# Designing a nanobody against an archaeal M67 family peptidase

The target is an M67 family peptidase from Archaea.

Target sequence: MRVSGKLVKKMVEHAREKAEEEEVCGIILGKNNRALMVMRATNTSENPEYIYSMSARDIIRASDTAEELGYEVIGFYHSHPCGSPVPSGIDVARATWDGAYYIILNLKGNIKAWRWQENKKRFSEEKLIIE

Starting nanobody: QVQLVESGGGLVQAGGSLRLSCAASGALLSRLLATWFRQAPGKEREFVAAVFGGTGSTTYLPSVKGRFTISRDNAKNTVYLQMSSLKPEDTAVYYCGGISQSRSGAFVIKRYWGQGTQVTVSS

In silico complex, binder last:
Amino acid sequence: MRVSGKLVKKMVEHAREKAEEEEVCGIILGKNNRALMVMRATNTSENPEYIYSMSARDIIRASDTAEELGYEVIGFYHSHPCGSPVPSGIDVARATWDGAYYIILNLKGNIKAWRWQENKKRFSEEKLIIE
Amino acid sequence: QVQLVESGGGLVQAGGSLRLSCAASGALLSRLLATWFRQAPGKEREFVAAVFGGTGSTTYLPSVKGRFTISRDNAKNTVYLQMSSLKPEDTAVYYCGGISQSRSGAFVIKRYWGQGTQVTVSS
Repeated sequence: MRVSGKLVKKMVEHAREKAEEEEVCGIILGKNNRALMVMRATNTSENPEYIYSMSARDIIRASDTAEELGYEVIGFYHSHPCGSPVPSGIDVARATWDGAYYIILNLKGNIKAWRWQENKKRFSEEKLIIE
Repeated sequence: QVQLVESGGGLVQAGGSLRLSCAASGALLSRLLATWFRQAPGKEREFVAAVFGGTGSTTYLPSVKGRFTISRDNAKNTVYLQMSSLKPEDTAVYYCGGISQSRSGAFVIKRYWGQGTQVTVSS
């Protein structure tokens, strides 16, 4: 997956606004394996310290924006404020979007990309190219 | 291909009730974000309600919360909008919508729309 340093900075800034209190989440727009835009989403989870959940309205808004710009929704990002940029057991249990890019980051700016494999019920690490 | 077909629209008096149905084909509702939108004459299309396929979580436009209920029947692959306490301002074409991933091998989210069904609420 290819992502600009500017977009990485936007995701890290989003995560740092909630610090250690909440996981943040958002939606990645782009083409193929190239991220072109990120959109913040509201974490609607009842347990936002451990789990993220996106509202239907944020997903709809991102889908509409992608269509307007000639982009696609290609993936999602979320933060692990006190952890590593590795999928948790909860991330595995809740993943639903087969083949989507998942960017996981922490407050130190450590960042990794993953792909969800629905048929294997696991994440595979994806090479992240910051350009 | 995903197809969405709405039914159940019509003319109803204020205070009345209607149930809209949306039959899906080409995809399972358990794997979609199913939505209802509406568009009144001269207005932009407006979000009404959504239900997540996996969790069953629902979200509503504030002005319809408590009056409208979105639900689904996975056995019939159908999503419903139960509308109660209808008001003249609820008059619109109601569209069933869906968001699912493409099956083309690359991850792509697709939006789907039905043709719409007219709801007219008379005073």

All structures and binding effects described here are predicted by computation, and none is measured in the laboratory.

## Variant 1

Mutating the starting nanobody with Leu33→Phe and Phe107→Arg is expected to reduce affinity. Originally, Leu33 in CDR1 rests against target Ala56 and Ile59, and Phe107 in CDR3 against target Ile74, Trp97, Gly99 and Ala100. The variant cannot be placed reliably, perhaps because these largely nonpolar patches resist extra bulk or charge. The starting design remains the current lead.

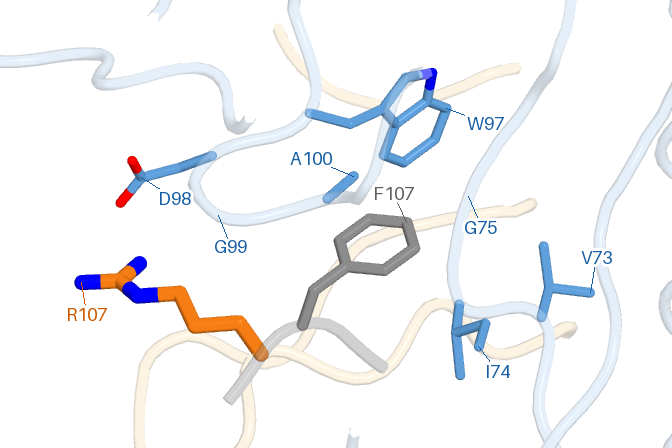
Phe107→Arg near target Ile74, Trp97, Gly99 and Ala100, with the old side chain gray, the new one orange and target residues blue. Here and below, any dashes link polar atoms that lie close in one sampled model; only those that persist from model to model count as bonds in the text.

## Variant 2

Gly54→Ile with Gln101→Ser is expected to enhance affinity, and this variant becomes the current lead. In CDR2, Ile54 reaches target Thr96, whereas glycine has no lasting contact. In CDR3, Ser101 gives up glutamine's packing but keeps the hydrogen bond to the target's Asp98 backbone. Binder Ile109 also gains a backbone hydrogen bond with target Val73 and contact with target Phe76. Either mutation could be responsible.

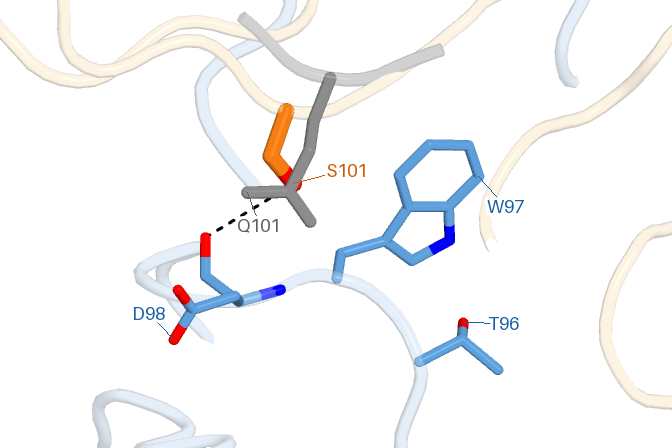
Gln101→Ser beside target Thr96, Trp97 and Asp98.

## Variant 3

Together, Ser101→Ala and Ile109→Val are expected to reduce affinity, so neither is kept. Ala101 touches target Trp97 but loses the hydrogen bond to target Asp98. The shorter Val109 still meets target Val73, but without the backbone bond, and no longer reaches target Phe76 or Trp97. Both losses plausibly matter.

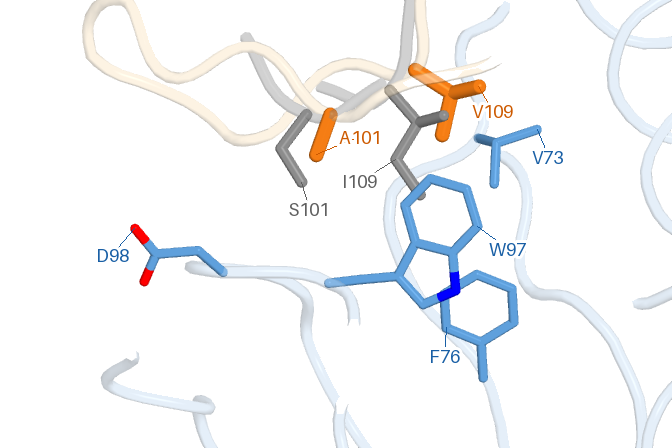
Ile109→Val and Ser101→Ala with target Val73, Phe76, Trp97 and Asp98.

## Variant 4

Ser101→Lys alone is expected to reduce affinity sharply. Serine hydrogen-bonds to the target's Asp98 backbone, while the lysine variant yields no dependable complex. A long, positively charged side chain seems to fit poorly here, despite the acidic neighbor.

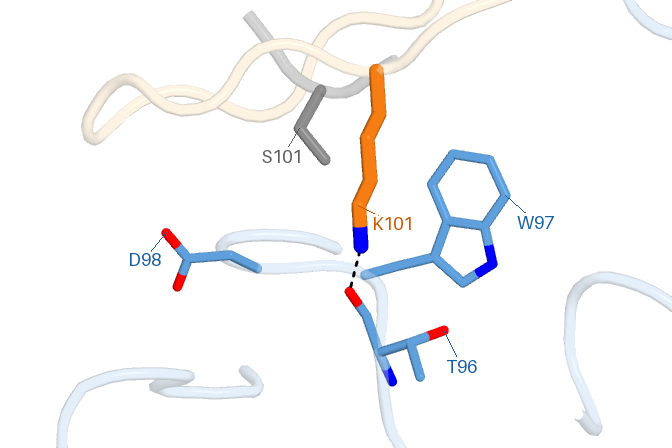
Ser101→Lys near target Thr96, Trp97 and Asp98.

## Variant 5

Ser101→Asn plus Ile109→Leu is expected to leave affinity about the same, and the current lead stands. Asn101, also compact and polar, preserves the hydrogen bond to target Asp98. Leu109 stays against target Val73 and Trp97 but loses the backbone bond and target Phe76. New contacts from binder Phe107 to target Val73 and Trp97 may compensate.

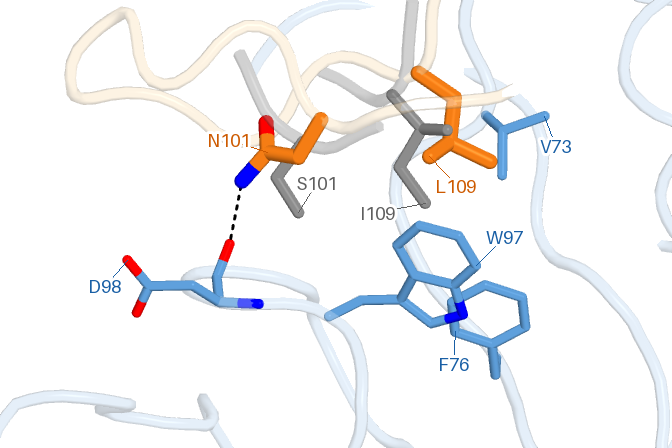
Ile109→Leu and Ser101→Asn with target Val73, Phe76, Trp97 and Asp98.

## Variant 6

A large reduction in affinity is expected from Leu33→Thr. Leucine lies against Ala56, Ile59 and Ile60 on a target helix, and with threonine no trustworthy binding mode emerges. The shorter, more polar side chain probably covers this hydrophobic face poorly.

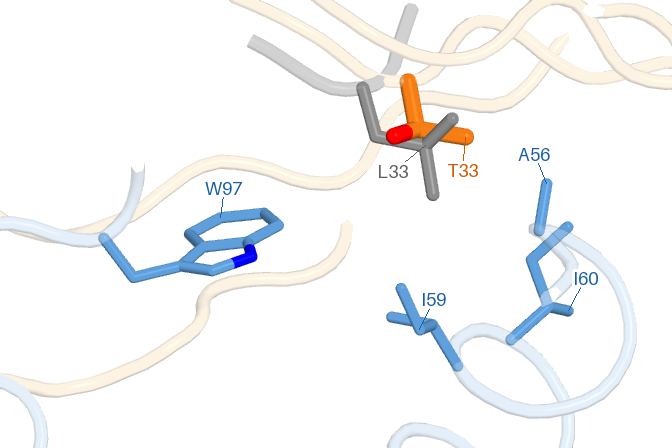
Leu33→Thr facing target Ala56, Ile59, Ile60 and Trp97.

## Variant 7

Ala50→Gly, in CDR2, is expected to reduce affinity. Alanine only grazes target Ala56 and Ile60, and glycine just the former. Farther away, binder Ile54 leaves target Thr96 and binder Ile109 loses its backbone bond, suggesting that the methyl group helps position the loops.

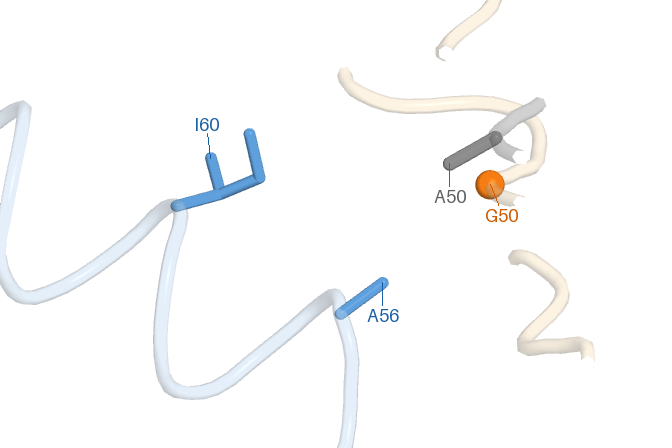
Ala50→Gly near target Ala56 and Ile60.

## Variant 8

The combination of Ile54→His, Ser100→Met and Ser101→Tyr is expected to reduce affinity. His54 keeps the contact with target Thr96, but Met100 loses serine's light touch on target Trp97, and Tyr101 merely brushes target Asp98 without a hydrogen bond. Binder Ile109's backbone bond also disappears. The lost bonds may explain the result, though no single mutation can be blamed.

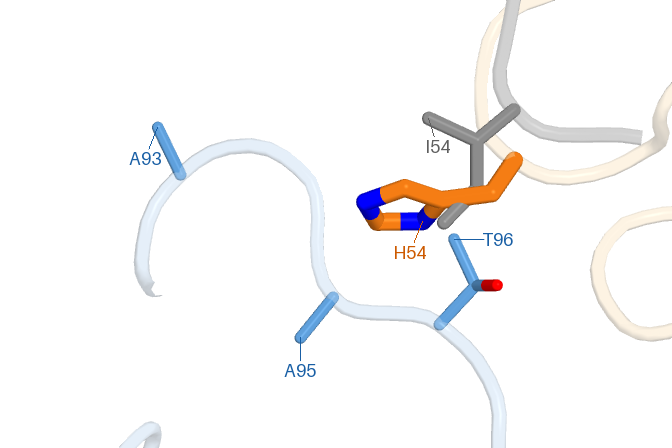
Ile54→His beside target Ala93, Ala95 and Thr96.

## Variant 9

Pairing Ser101→Tyr with Phe107→Gln is expected to reduce affinity greatly. In the current lead, Ser101 bonds to target Asp98 and Phe107 lies across target Asp98, Gly99 and Ala100. The variant's placement is too uncertain to describe. Because variant 8 still docks with Tyr101, losing the aromatic ring at 107 probably contributes.

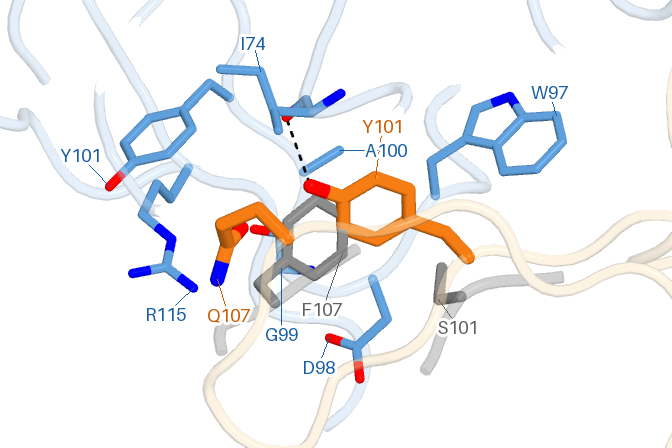
Phe107→Gln and Ser101→Tyr with target Ile74, Trp97, Asp98, Gly99 and Ala100.

## Variant 10

In CDR2, Phe52→Trp is expected to reduce affinity. Tryptophan retains phenylalanine's contacts with target Ile59 and Trp97 and adds target Ala56. However, binder Ile99 leaves target Trp97, and binder Ile109 loses its backbone bond and target Phe76. The larger ring may disturb how CDR3 sits.

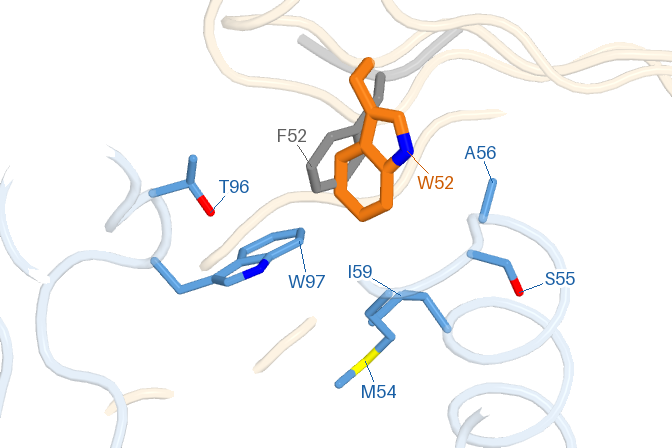
Phe52→Trp among target Ala56, Ile59, Thr96 and Trp97.

## Variant 11

Reduced affinity is expected when Ala50→Met, Ser101→Tyr and Ile109→Leu are combined. Met50 meets target Ala56 more fully than alanine, Tyr101 trades the hydrogen bond for packing against target Trp97 and Asp98, and Leu109 keeps the backbone bond but loses target Phe76. Binder Phe52 also parts from target Ile59. The added packing apparently fails to offset these losses.

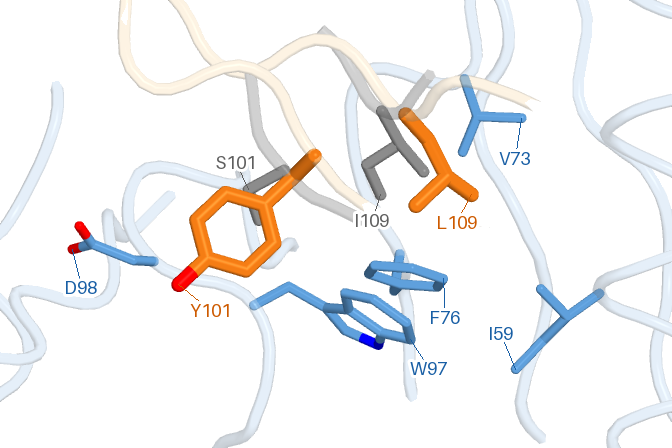
Ile109→Leu and Ser101→Tyr with target Val73, Phe76, Trp97 and Asp98.

## Variant 12

Arg31→Lys, Val108→Gly and Ile109→Leu are jointly expected to enhance affinity, and all enter the current lead. Lys31 in CDR1 keeps the salt bridge to target Glu118, although it sits near the like-charged target Lys121. Gly108 gives up most of valine's contact with target Glu72, which now forms a salt bridge with binder Lys110. Leu109 retains the backbone bond and contacts with target Val73 and Trp97, losing target Phe76. Removing the valine side chain may make room for the new bridge, but this variant does not separate the mutations' effects.

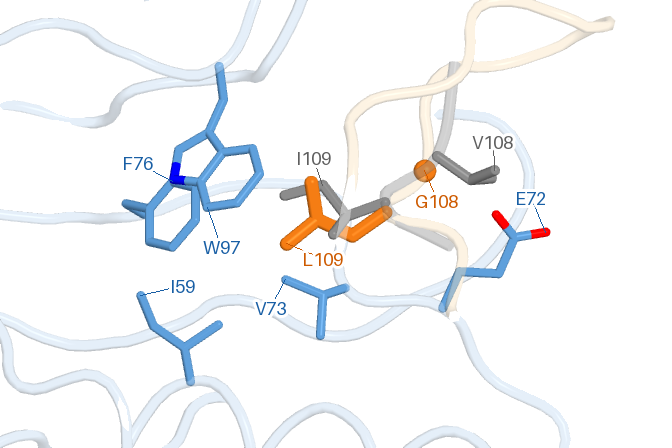
Ile109→Leu and Val108→Gly with target Glu72, Val73, Phe76 and Trp97.

## Variant 13

With Gly53→Ser, Ser101→Glu and Phe107→Asn, reduced affinity is expected. Binder position 53 has no stable contact either way. Glu101 turns what is now a light serine contact into packing against target Trp97 and a backbone bond with target Asp98. Asn107, however, only skims target Glu72, abandoning phenylalanine's patch on target Ile74, Asp98, Gly99 and Ala100. That loss is a plausible cause, as is the broken salt bridge of binder Lys31.

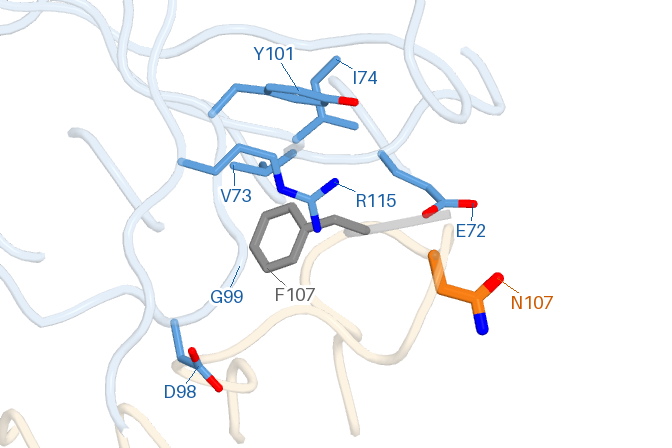
Phe107→Asn near target Glu72, Ile74, Asp98 and Gly99.

## Variant 14

Gly108→Leu is expected to reduce affinity. Leucine presses against target Glu72, which glycine hardly reaches, while binder Phe52 shifts from target Thr96 and Trp97 to target Met54 and Ser55. A bulky nonpolar group beside the glutamate may nudge the nanobody out of position.

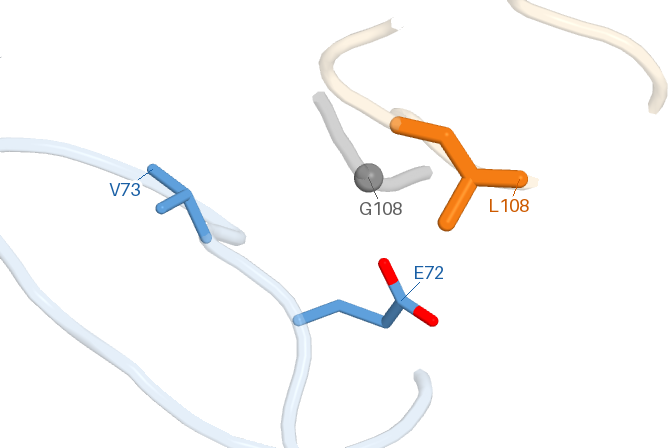
Gly108→Leu beside target Glu72 and Val73.

## Variant 15

Little change in affinity is expected from the reversion Ile54→Gly, and the current lead keeps isoleucine. By now Ile54 only brushes target Ala93, and glycine makes no steady contact. The side chain appears dispensable in this background, which hints that Ser101 matters more in variant 2.

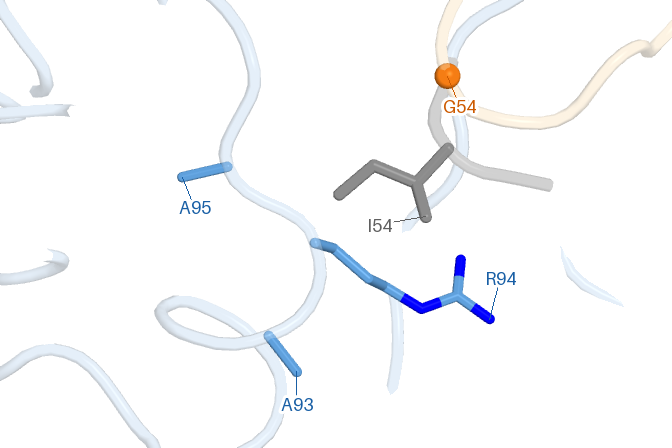
Ile54→Gly near target Ala93, Arg94 and Ala95.

## Variant 16

Leu33→Ile is expected to leave affinity essentially unchanged, so leucine stays. Isoleucine covers the same target residues, Ala56, Ile59 and Ile60, and adds target Trp97. Set against threonine, this suggests that the helix needs a nonpolar partner of about this size.

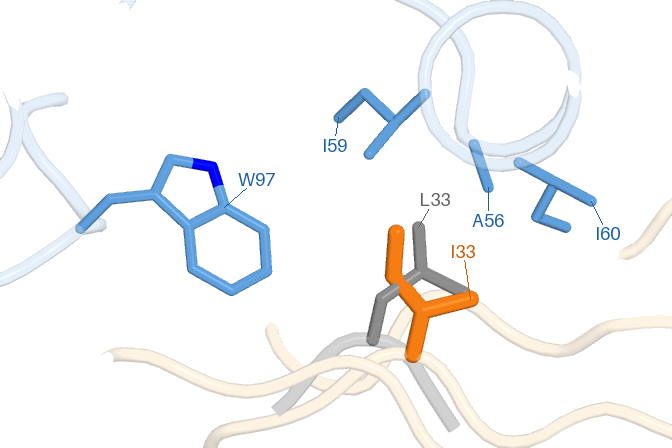
Leu33→Ile facing target Ala56, Ile59, Ile60 and Trp97.

## Variant 17

Ser100→Ala, in CDR3, is expected to enhance affinity and joins the current lead. Both serine and alanine make only marginal contact with target Trp97, so the contacts do not explain the gain.

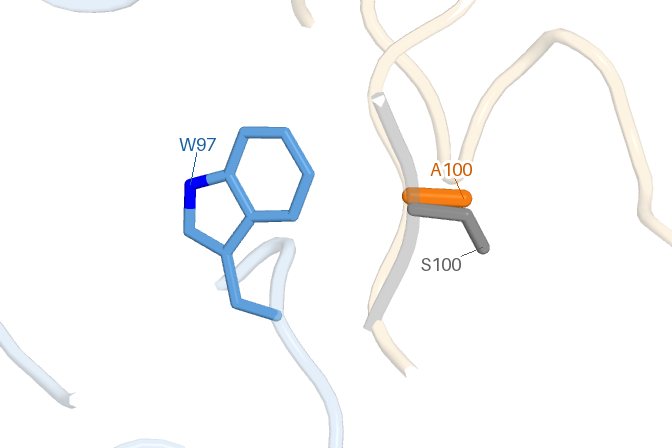
Ser100→Ala beside target Trp97.

## The final design

Variant 17 is the best overall, with predicted affinity far above that of the starting nanobody. It carries Arg31→Lys, Gly54→Ile, Ser100→Ala, Gln101→Ser, Val108→Gly and Ile109→Leu.

Final sequence: QVQLVESGGGLVQAGGSLRLSCAASGALLSKLLATWFRQAPGKEREFVAAVFGITGSTTYLPSVKGRFTISRDNAKNTVYLQMSSLKPEDTAVYYCGGIASSRSGAFGLKRYWGQGTQVTVSS

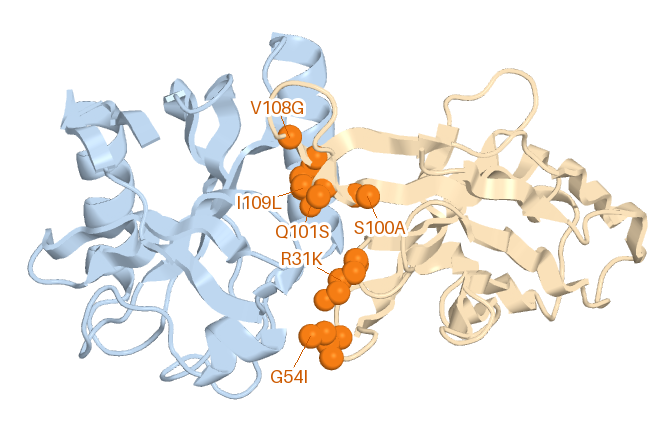
The whole final complex, with the target pale blue, the binder pale orange and side chains that differ from the start as orange spheres.

## What this target wants from a binder

The predictions favor a hydrophobic center, with binder Leu33, Phe47, Phe52 and Ile99 covering the target's helix from Ala56 to Ile60 and its nearby Trp97. Leucine or isoleucine suits binder position 33, and also position 109, whose backbone bonds to target Val73. Phenylalanine is favored at binder position 107, against target Ile74, Gly99 and Ala100, although its replacements all come with other mutations.

Small residues are favored at several binder positions: alanine at 50 and 100, glycine at 108, and serine or perhaps asparagine at 101 to bond with the target's Asp98 backbone. In the final model, binder Lys31, Arg103, Lys110 and Arg111 form salt bridges with target Glu118, Asp98, Glu72 and Asp64, respectively.

On the binder, the predictions argue most strongly against threonine at 33 and lysine at 101, and also against glycine at 50, tryptophan at 52 and leucine at 108. Tyrosine at 101 and polar or charged residues at 107 fare poorly in every combination tried. Extra bulk is best avoided where it costs existing packing or hydrogen bonds to the target's backbone.